# Shaping a minibinder for a DUF3293 domain, swap by swap

A tryptophan sits in a loop of the target, just after an aspartate and a glutamine, putting an aromatic ring, a negative charge and an amide side by side. The target is a DUF3293 domain-containing protein from Pseudomonadota, possibly one domain of it, and the binder is a helical minibinder of 91 residues. Every structure and effect on binding here is a computed estimate, not a measurement.

Target sequence: MALSVIASNLITSYRRTHYQVDAKCNSISLHIDQYSESMAKLLTASKQSCAAILSAYNPHSQLASNEENLAAHEQLRNLLQHRAYPIIESLNIDPTDQWSPEKSLFVPGLDLSTSRSIGQRFNQNAIVWIDNEVIPRLILLR

Starting binder: SERRRLAREAIELIRELKRRLAEAKARGMKPPDPAVREAAVRVVEMIAELADGMAEQLTEQYEKAFEAGYSIDDARDDFDRFERIARRALQ

Backbone model:
Amino acid sequence: MALSVIASNLITSYRRTHYQVDAKCNSISLHIDQYSESMAKLLTASKQSCAAILSAYNPHSQLASNEENLAAHEQLRNLLQHRAYPIIESLNIDPTDQWSPEKSLFVPGLDLSTSRSIGQRFNQNAIVWIDNEVIPRLILLR
Amino acid sequence: SERRRLAREAIELIRELKRRLAEAKARGMKPPDPAVREAAVRVVEMIAELADGMAEQLTEQYEKAFEAGYSIDDARDDFDRFERIARRALQ
């Protein structure tokens, strides 16, 4: 058994969130624990078998200003670009409107270990990781 | 019902706050005065009651942000979302 320090209502929020990946021709909406045929086509076309959705907004789910969040988002983009990872813009949307939308980055081909490491570097409670079954999984980092 | 009454009250207050923020922005004024900030905190409390399972931490974070004079542009987006929550509570 692993004890998480993340409040259960925060985990509920992460699970209900729609993770919208801004693919060139359309937006793909991903949902935790739900297979996505659209994402399967994207990964196949990219010749990738995994992916991550990473965010730098609101570290540890502490509300930050729009300016702070955009700056953190650019730091995440710069880190991924310096490591030559491909990135696609994405947006994390809470359908209940309790949380404001959070900018995120979809990274095709990023393995789980690296995904966890980057999420922890940006003080995130969780990341989304998609394996070869093309099911987005919520990965708790704390 | 009491829930619908609260939702209508929240919508009216949110619309007034958005109007005041738009006027302040058009005139180049700094963030809202204390009375407007107090009203914004009341909106958060109303919305927390209307929203199913709104996290206590999120409620507290918004209250602190509004008390501190949150950016007018940031607050406008928050009020748009809060109005959607209240309108769903009318249904």
């Amino acid at each position: 058994m692993a004890l998480s320090v993340i409040a259960s209502n925060l985990i509920t929020s992460y699970r209900r969130t729609h993770y919208q990946v801004d693919a060139k021709c359309n937006s793909i909406s991903l949902h935790i624990d739900q297979y996505s045929e659209s994402m399967a086509k994207l990964l196949t076309a990219s010749k990738q078998s995994c992916a991550a959705i990473l965010s730098a907004y609101n570290p540890h789910s502490q509300l930050a200003s729009n300016e702070e969040n955009l700056a953190a988002h650019e730091q995440l983009r710069n880190l991924l670009q310096h490591r030559a990872y491909p990135i696609i813009e994405s947006l994390n949307i809470d359908p209940t409107d309790q949380w404001s939308p959070e900018k995120s980055l979809f990274v095709p081909g990023l393995d789980l270990s690296t995904s966890r490491s980057i999420g922890q570097r940006f003080n995130q409670n969780a990341i989304v990781w998609i394996d070869n079954e093309v099911i987005p999984r919520l990965i708790l980092l704390r | 019902s009491e829930r619908r009454r609260l939702a209508r009250e929240a919508i009216e207050l949110i619309r007034e706050l958005k109007r005041r923020l738009a006027e302040a922005k058009a005139r180049g004024m700094k963030p809202p005065d204390p009375a407007v900030r107090e009203a914004a905190v009341r909106v958060v409390e109303m919305i927390a009651e209307l929203a199913d399972g709104m996290a206590e931490q999120l409620t507290e974070q918004y209250e602190k942000a509004f008390e501190a004079g949150y950016s007018i542009d940031d607050a406008r987006d928050d009020f748009d979302r809060f109005e959607r929550i209240a309108r769903r509570a009318l249904q």

That loop holds target Asp97, Gln98 and Trp99. Binder Arg81, Arg84 and Arg88 gather around the aspartate, while binder Ala51, Met54, Leu58 and Ile85 surround the glutamine. Elsewhere, binder Gln61 and Tyr62 meet target Leu63, and binder Ala55 meets target Asn9. Each round makes swaps in the current lead, the best binder so far.

## Round 1: Asp52Glu + Met54Phe

Is predicted binding preserved, improved, or reduced following Asp52Glu + Met54Phe?

Result: Reduced.

Both loop positions keep their roles at target Gln98, Glu52 through a backbone hydrogen bond and Phe54 through packing. Binder Gln61 gains contacts with target Gln62 and Leu63, but binder Ala55 leaves target Asn9. The larger side chains may shift the loop. The starting design remains the current lead.

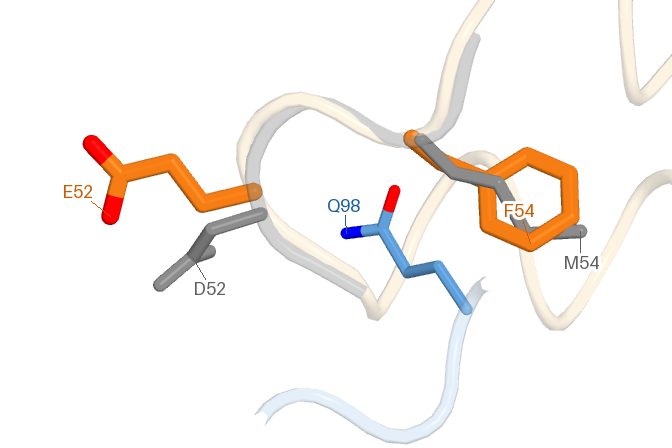
Met54Phe and Asp52Glu beside target Gln98, with old side chains in gray, new ones in orange and target residues in blue. Throughout, dashed lines are the polar contacts of just the one model drawn; only those that persist from model to model count as bonds in the text.

## Round 2: Asp74Ala + Arg84Asp

How should Asp74Ala + Arg84Asp rank against the current lead in predicted binding?

Result: Far below it.

In the lead's helix 4, Arg84 forms a salt bridge with target Asp97, while Asp74 has no regular partner. The variant cannot be placed reliably on the target. Setting one carboxylate against another is a plausible cause, though the swaps are not tested separately.

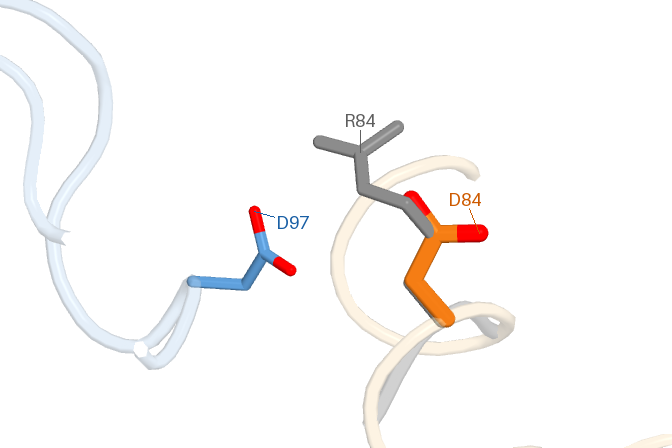
Arg84Asp near target Asp97, overlaid on the lead's pose.

## Round 3: Ala55Gln + Gln57Phe

Is Ala55Gln + Gln57Phe likely to harm binding?

Result: Yes, it is likely harmful.

In the binder loop, Gln55 keeps alanine's contact with target Asn9 and adds a hydrogen bond to its backbone. On helix 3, Gln57 only grazes target Ala7 and Leu10, whereas Phe57 rests against target Leu10, Ser61, Gln62 and Trp99. These gains do not explain the decline: more contact need not mean a better design.

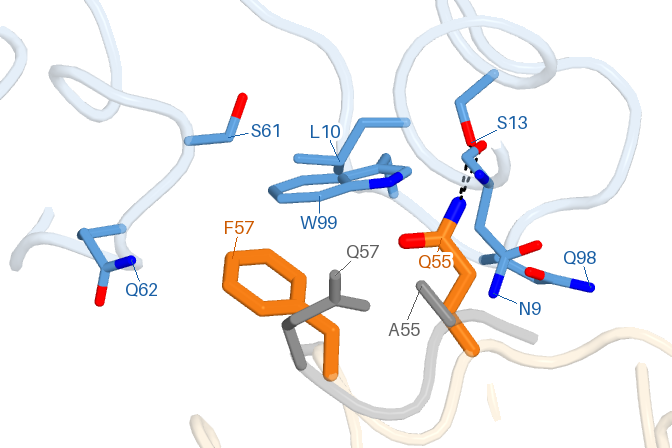
Gln57Phe and Ala55Gln among target residues including Asn9, Leu10, Gln62 and Trp99.

## Round 4: Ala55Tyr + Arg84Tyr

How would binding shift if the binder took on Ala55Tyr + Arg84Tyr?

Result: It is predicted to weaken sharply.

No dependable arrangement of the complex emerges. Tyrosine cannot reproduce the salt bridge from binder Arg84 to target Asp97, and a ring at position 55 may crowd the spot where alanine meets target Asn9. Either could be responsible.

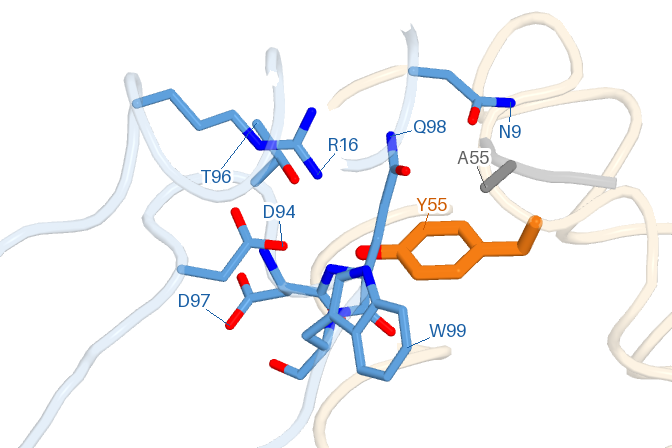
Ala55Tyr overlaid on the lead's pose, with target residues including Asn9, Asp97, Gln98 and Trp99.

## Round 5: Tyr70Met + Arg81Met

Does Tyr70Met + Arg81Met bring about stronger binding than the current lead's?

Result: No, predicted binding weakens greatly.

Binder Arg81, on helix 4, hydrogen-bonds to the backbone of target Asp97 and lies against Asp97, Trp99 and Ser100. Binder Tyr70, in a loop, makes no lasting contact. The variant's placement is uncertain, perhaps because methionine offers length without arginine's charge or hydrogen-bond donors.

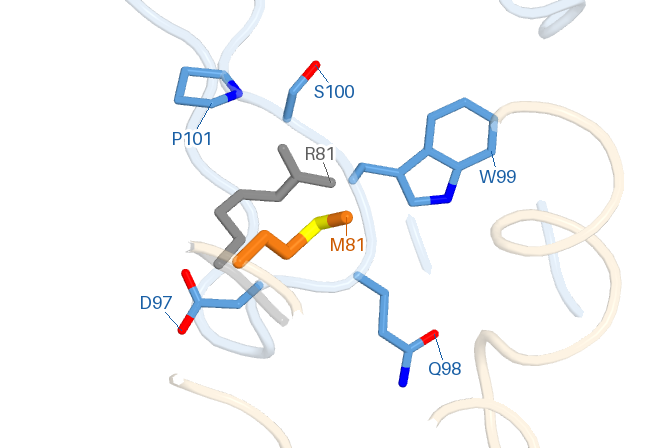
Arg81Met overlaid on the lead's pose, beside target Asp97 through Pro101.

## Round 6: Glu56Asp + Gln61Glu

Does Glu56Asp + Gln61Glu reduce the binder's predicted affinity?

Result: Yes, by a large margin.

On helix 3, Glu56 only brushes target Asn9, but Gln61 hydrogen-bonds to target Gln62 and leans on Leu63. The variant finds no convincing position. Glutamate keeps glutamine's shape while trading its donor group for a negative charge, which may suit this target loop poorly.

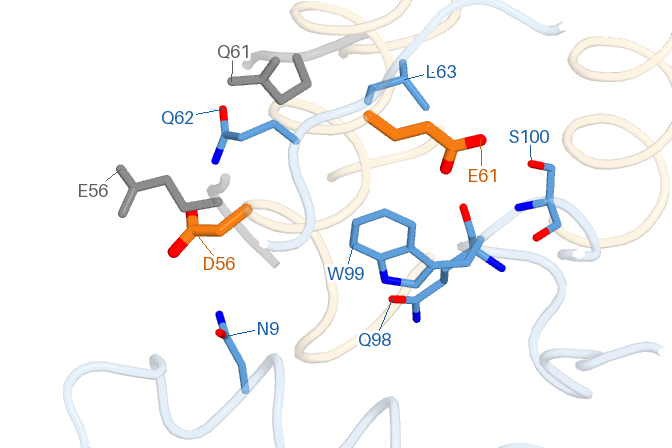
Gln61Glu and Glu56Asp overlaid on the lead's pose, with target residues including Asn9, Gln62 and Leu63.

## Round 7: Asp52Gln + Tyr62Leu

Is modelled binding preserved, improved, or reduced following Asp52Gln + Tyr62Leu?

Result: Greatly reduced.

The lead's Asp52 makes a backbone hydrogen bond to target Gln98, and its Tyr62, on helix 3, covers target Leu63. Leucine may be a poor substitute for that broad ring, but the variant's complex is too uncertain to show which contact fails.

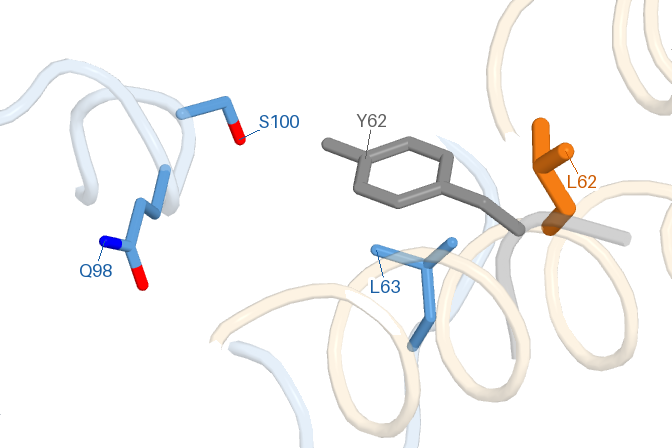
Tyr62Leu overlaid on the lead's pose, near target Leu63, Gln98 and Ser100.

## Round 8: Asp52Glu + Leu58Phe

Where should Asp52Glu + Leu58Phe rank against the current lead in expected binding?

Result: Below it.

Leu58, on helix 3, nestles against target Gln98 and Trp99, whereas Phe58 only skims Gln98. Binder position 52 loses its backbone hydrogen bond and Ala55 loses target Asn9, although binder Gln61 gains a bond to the target Leu63 backbone. The ring may be too bulky to sit where leucine does.

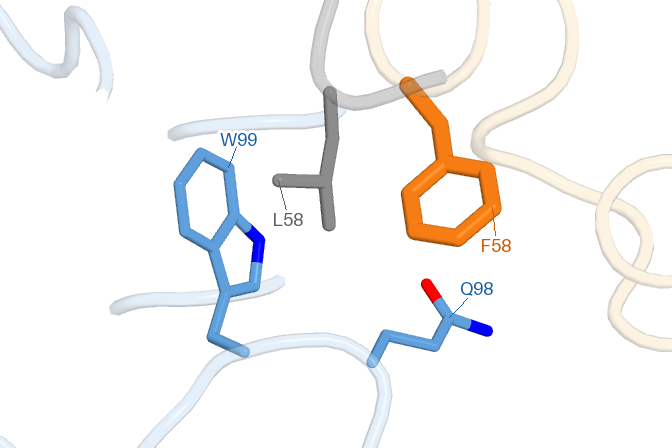
Leu58Phe beside target Gln98 and Trp99.

## Round 9: Gly53Ala + Asp74Asn

Is Gly53Ala + Asp74Asn likely to be harmful to binding?

Result: Yes, likely very harmful.

Binder Gly53 hardly reaches target Gln98 and binder Asp74 has no stable contact, yet the variant has no trustworthy placement. The contacts do not explain this. Glycine may allow a loop turn that alanine resists, or the charge at position 74 may matter.

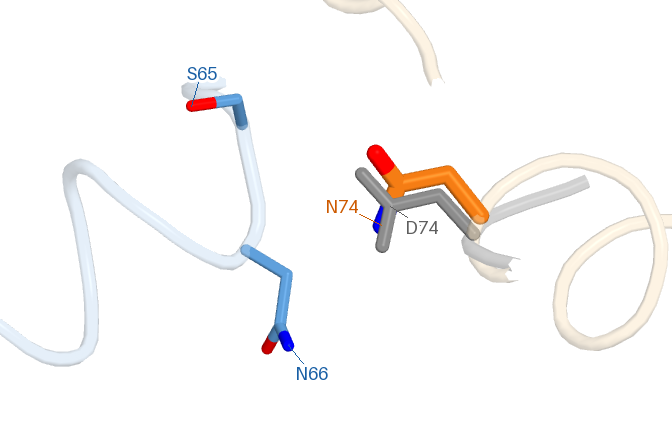
Asp74Asn overlaid on the lead's pose, near target Ser65 and Asn66.

## Round 10: Leu58Gln + Tyr62Met

How would binding shift with Leu58Gln + Tyr62Met?

Result: It is expected to weaken substantially.

Binder Gln58 still meets target Trp99 and hydrogen-bonds to the Gln98 backbone, but Met62 keeps little of tyrosine's contact with target Leu63. Binder Ala55 and Ile85 also lose their packing. New hydrogen bonds from binder Gln61 and Asp74 apparently cannot make up for the lost nonpolar fit.

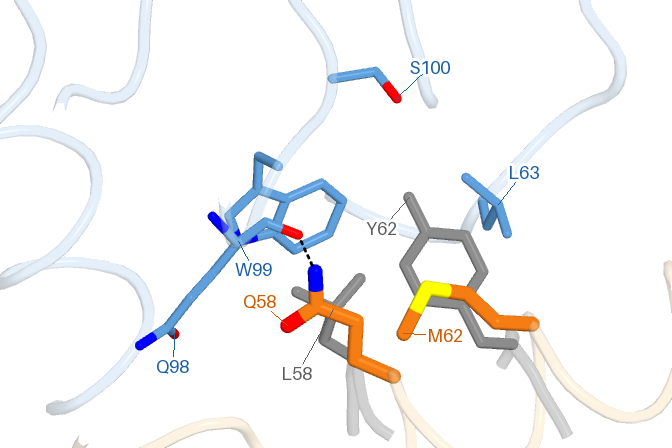
Leu58Gln and Tyr62Met with target Leu63, Gln98, Trp99 and Ser100.

## Round 11: Arg81Asn + Arg88Thr

Does Arg81Asn + Arg88Thr give stronger binding than the current lead's?

Result: No, computed binding is far weaker.

In the lead, Arg81 bonds to the target Asp97 backbone, while Arg88 forms a salt bridge with Asp97 and bonds to the target Thr96 backbone. The variant settles into no clear position, presumably because short, neutral side chains supply neither the reach nor the charge.

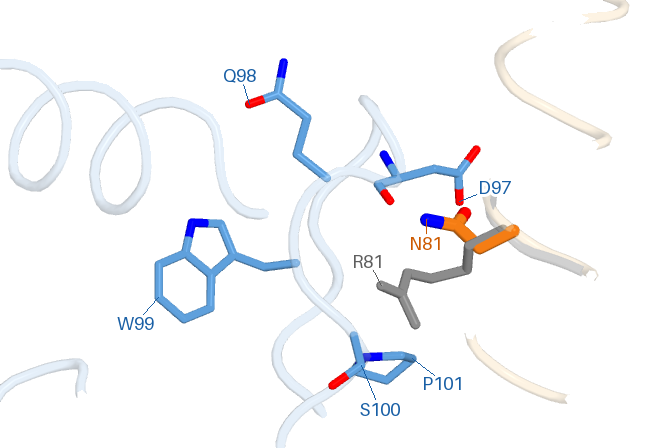
Arg81Asn overlaid on the lead's pose, beside target Asp97 through Pro101.

## Round 12: Ala55Leu + Asp74Glu

Does Ala55Leu + Asp74Glu lower the expected affinity?

Result: Yes, it lowers it.

The longer Glu74 reaches target Asn66, hydrogen-bonding to its side chain and backbone. Leu55 exchanges contact with target Asn9 for a backbone bond to Gln98, and binder Met54 picks up target Asn9, Leu10 and Trp99. Meanwhile binder Asp52 and Leu58 lose their hold on Gln98. This rearrangement may cost more than the new bonds return, and the starting design still leads.

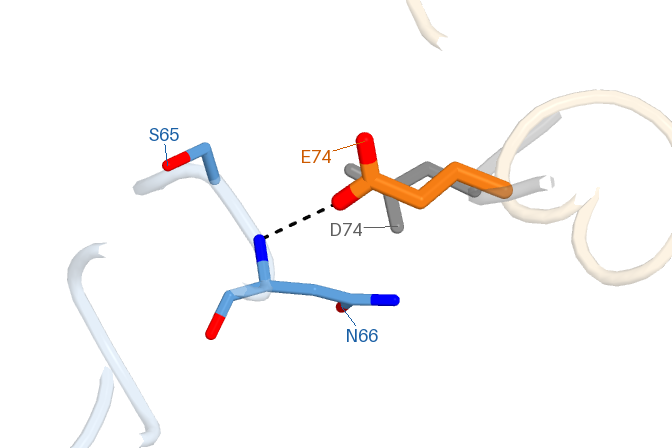
Asp74Glu beside target Ser65 and Asn66.

## Round 13: Glu56Gln + Ala65Val

Is predicted binding preserved, improved, or reduced following Glu56Gln + Ala65Val?

Result: Improved.

Neither helix 3 swap adds a direct contact: position 56 still just grazes target Asn9, and 65 has no consistent partner. Their neighbors change instead. Binder Gln61 now presses against target Gln62 and bonds to the Leu63 backbone, and binder Tyr62 bonds to the target Gln98 backbone. Removing a charge or adding nonpolar bulk may seat the helix better. Both swaps carry forward into the new lead.

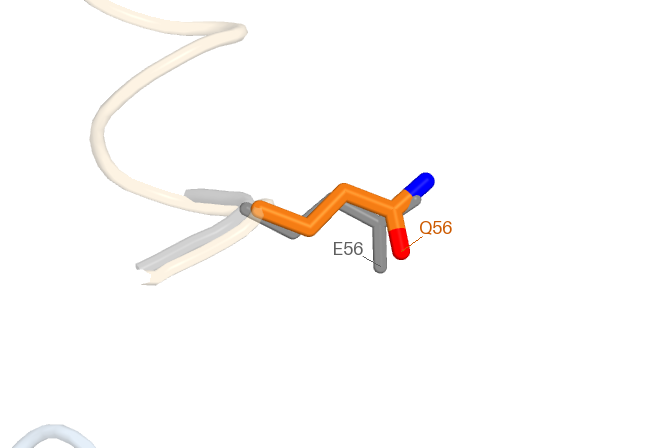
Glu56Gln, with no target residue near enough to draw.

## Round 14: Tyr70Arg + Phe79Leu

How should Tyr70Arg + Phe79Leu rank against the current lead in modelled binding?

Result: Above it.

Arg70, in the binder loop, lightly brushes target Ala64, where tyrosine has no lasting contact. Position 79, on helix 4, has no regular target partner either way. The contacts leave the gain unexplained, though charge or the binder's internal packing could contribute. Both swaps join the current lead.

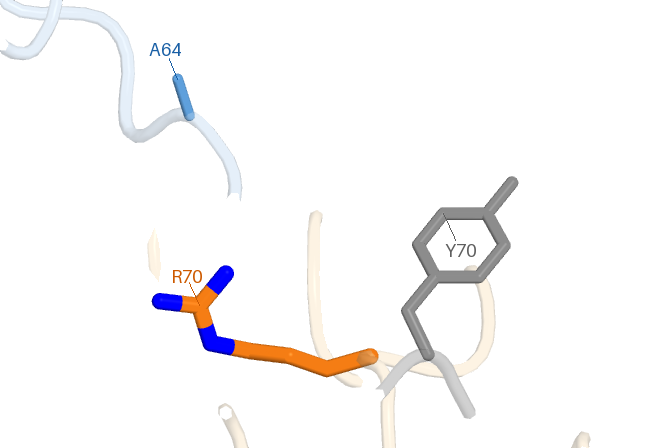
Tyr70Arg near target Ala64.

## Round 15: Ala51Val + Leu58Gln

Is Ala51Val + Leu58Gln likely to harm binding?

Result: Yes, the predicted harm is large.

Val51, on helix 2, touches target Gln98 as alanine does. The lead's Leu58 now lies against target Leu63, Gln98 and Trp99. Gln58 gives up Leu63 and hydrogen-bonds to Trp99 and the Gln98 backbone, while binder Arg81 loses its own bond to that backbone. As in round 10, polar bonds seem a poor exchange for leucine's fit.

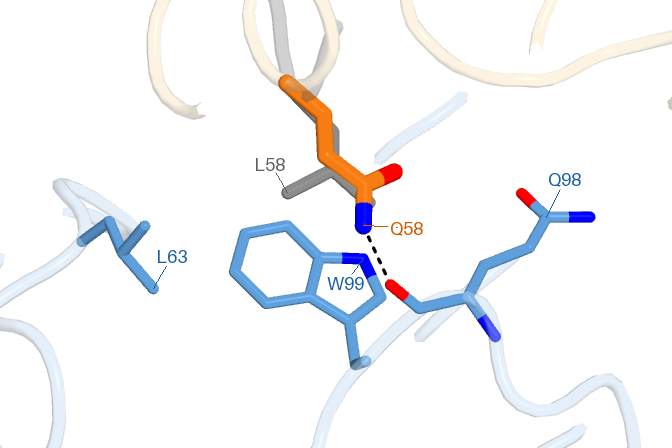
Leu58Gln among target Leu63, Gln98 and Trp99.

## Round 16: Ala55Pro + Ala68Glu

How would binding shift if the binder took on Ala55Pro + Ala68Glu?

Result: It is predicted to stay about the same.

Pro55 keeps the contact with target Asn9 and adds Leu10, while position 68, on helix 3, remains without a steady partner. Compact proline appears to fit the loop without evident advantage, so the current lead stays.

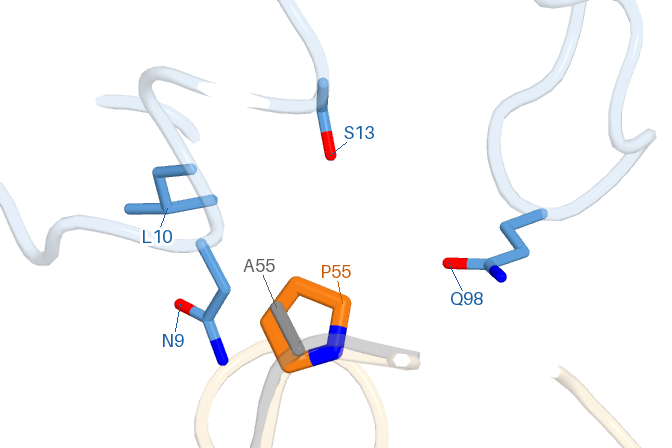
Ala55Pro with target Asn9, Leu10, Ser13 and Gln98.

## Round 17: Ala55Pro + Asp80Glu

Does Ala55Pro + Asp80Glu bring about stronger binding than the current lead's?

Result: No; predicted binding roughly matches it.

Pro55 again adds target Leu10 to its contact with Asn9, and neither acid at position 80, on helix 4, engages the target consistently. The same outcome with a different companion swap suggests that proline is simply tolerated. Neither swap is kept.

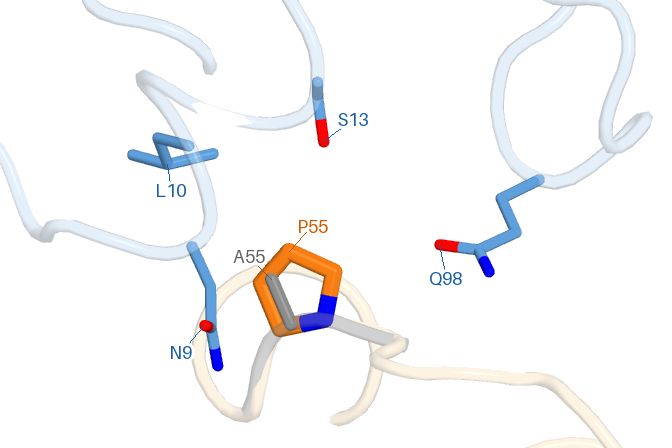
Ala55Pro in this variant, near target Asn9, Leu10, Ser13 and Gln98.

## Round 18: Leu58Val + Arg70Asn

Does Leu58Val + Arg70Asn reduce the computed affinity?

Result: Yes, it reduces it greatly.

Val58 loses leucine's contacts with target Leu63, Gln98 and Trp99, probably because it is too short. Asn70 trades a faint touch on target Ala64 for faint ones on Ser65 and Asn66. Binder Gln61 switches a hydrogen bond from target Gln62 to the Ser61 backbone, binder Asp74 loses its bond to the target Asn66 backbone, and binder Ile85 leaves Gln98. The current lead is unchanged.

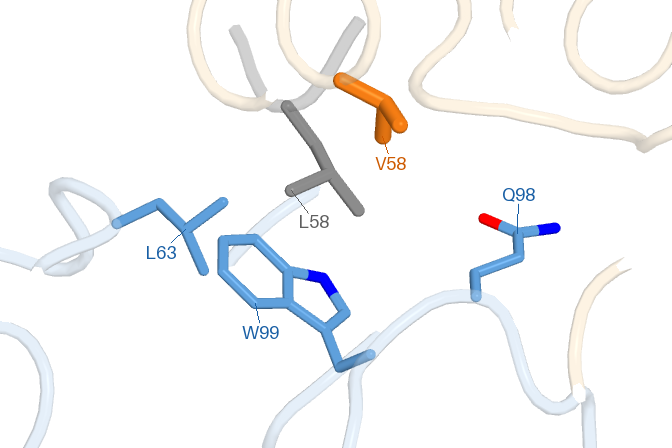
Leu58Val with target Leu63, Gln98 and Trp99.

## The resulting design

The best design is the lead from round 14, carrying Glu56Gln + Ala65Val + Tyr70Arg + Phe79Leu. It ranks far above the start in predicted binding, and its interface is modelled with confidence.

Final binder: SERRRLAREAIELIRELKRRLAEAKARGMKPPDPAVREAAVRVVEMIAELADGMAQQLTEQYEKVFEAGRSIDDARDDLDRFERIARRALQ

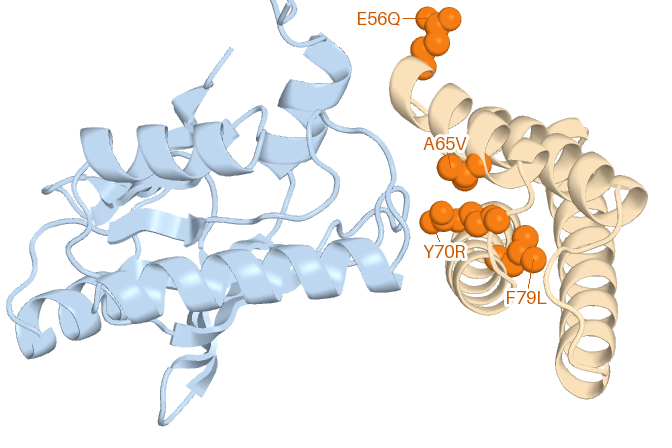
The whole final complex, with the target in pale blue, the binder in pale orange and the side chains changed from the start as orange spheres.

## What this target wants from a binder

The predictions favor long, positively charged side chains around target Asp97. Binder Arg84 and Arg88 supply salt bridges, while Arg81 and Arg88 bond to that loop's backbone. Every pair that removes one of these arginines fares far worse.

They also favor a medium-sized aliphatic residue against target Leu63, Gln98 and Trp99. Binder Leu58 fills this role, with Ala51, Met54 and Ile85 flanking the target glutamine. Nearby, they prefer an amide at binder position 61 for target Gln62, and tyrosine at 62 for target Leu63 and the Gln98 backbone. In the final model, binder Val65 also meets target Leu63, and binder Asp74 and Asp77 hydrogen-bond to target Asn66. Facing target Asn9, binder position 55 does best with compact alanine or proline.

Because swaps come in pairs, each single-position preference is an inference. Still, the predictions argue against aromatic, polar or shorter replacements for binder Leu58, bulk at 55, an acid at 61 or 84, and losing the acid at 74. They favor keeping the central contacts intact and seeking gains at their margins.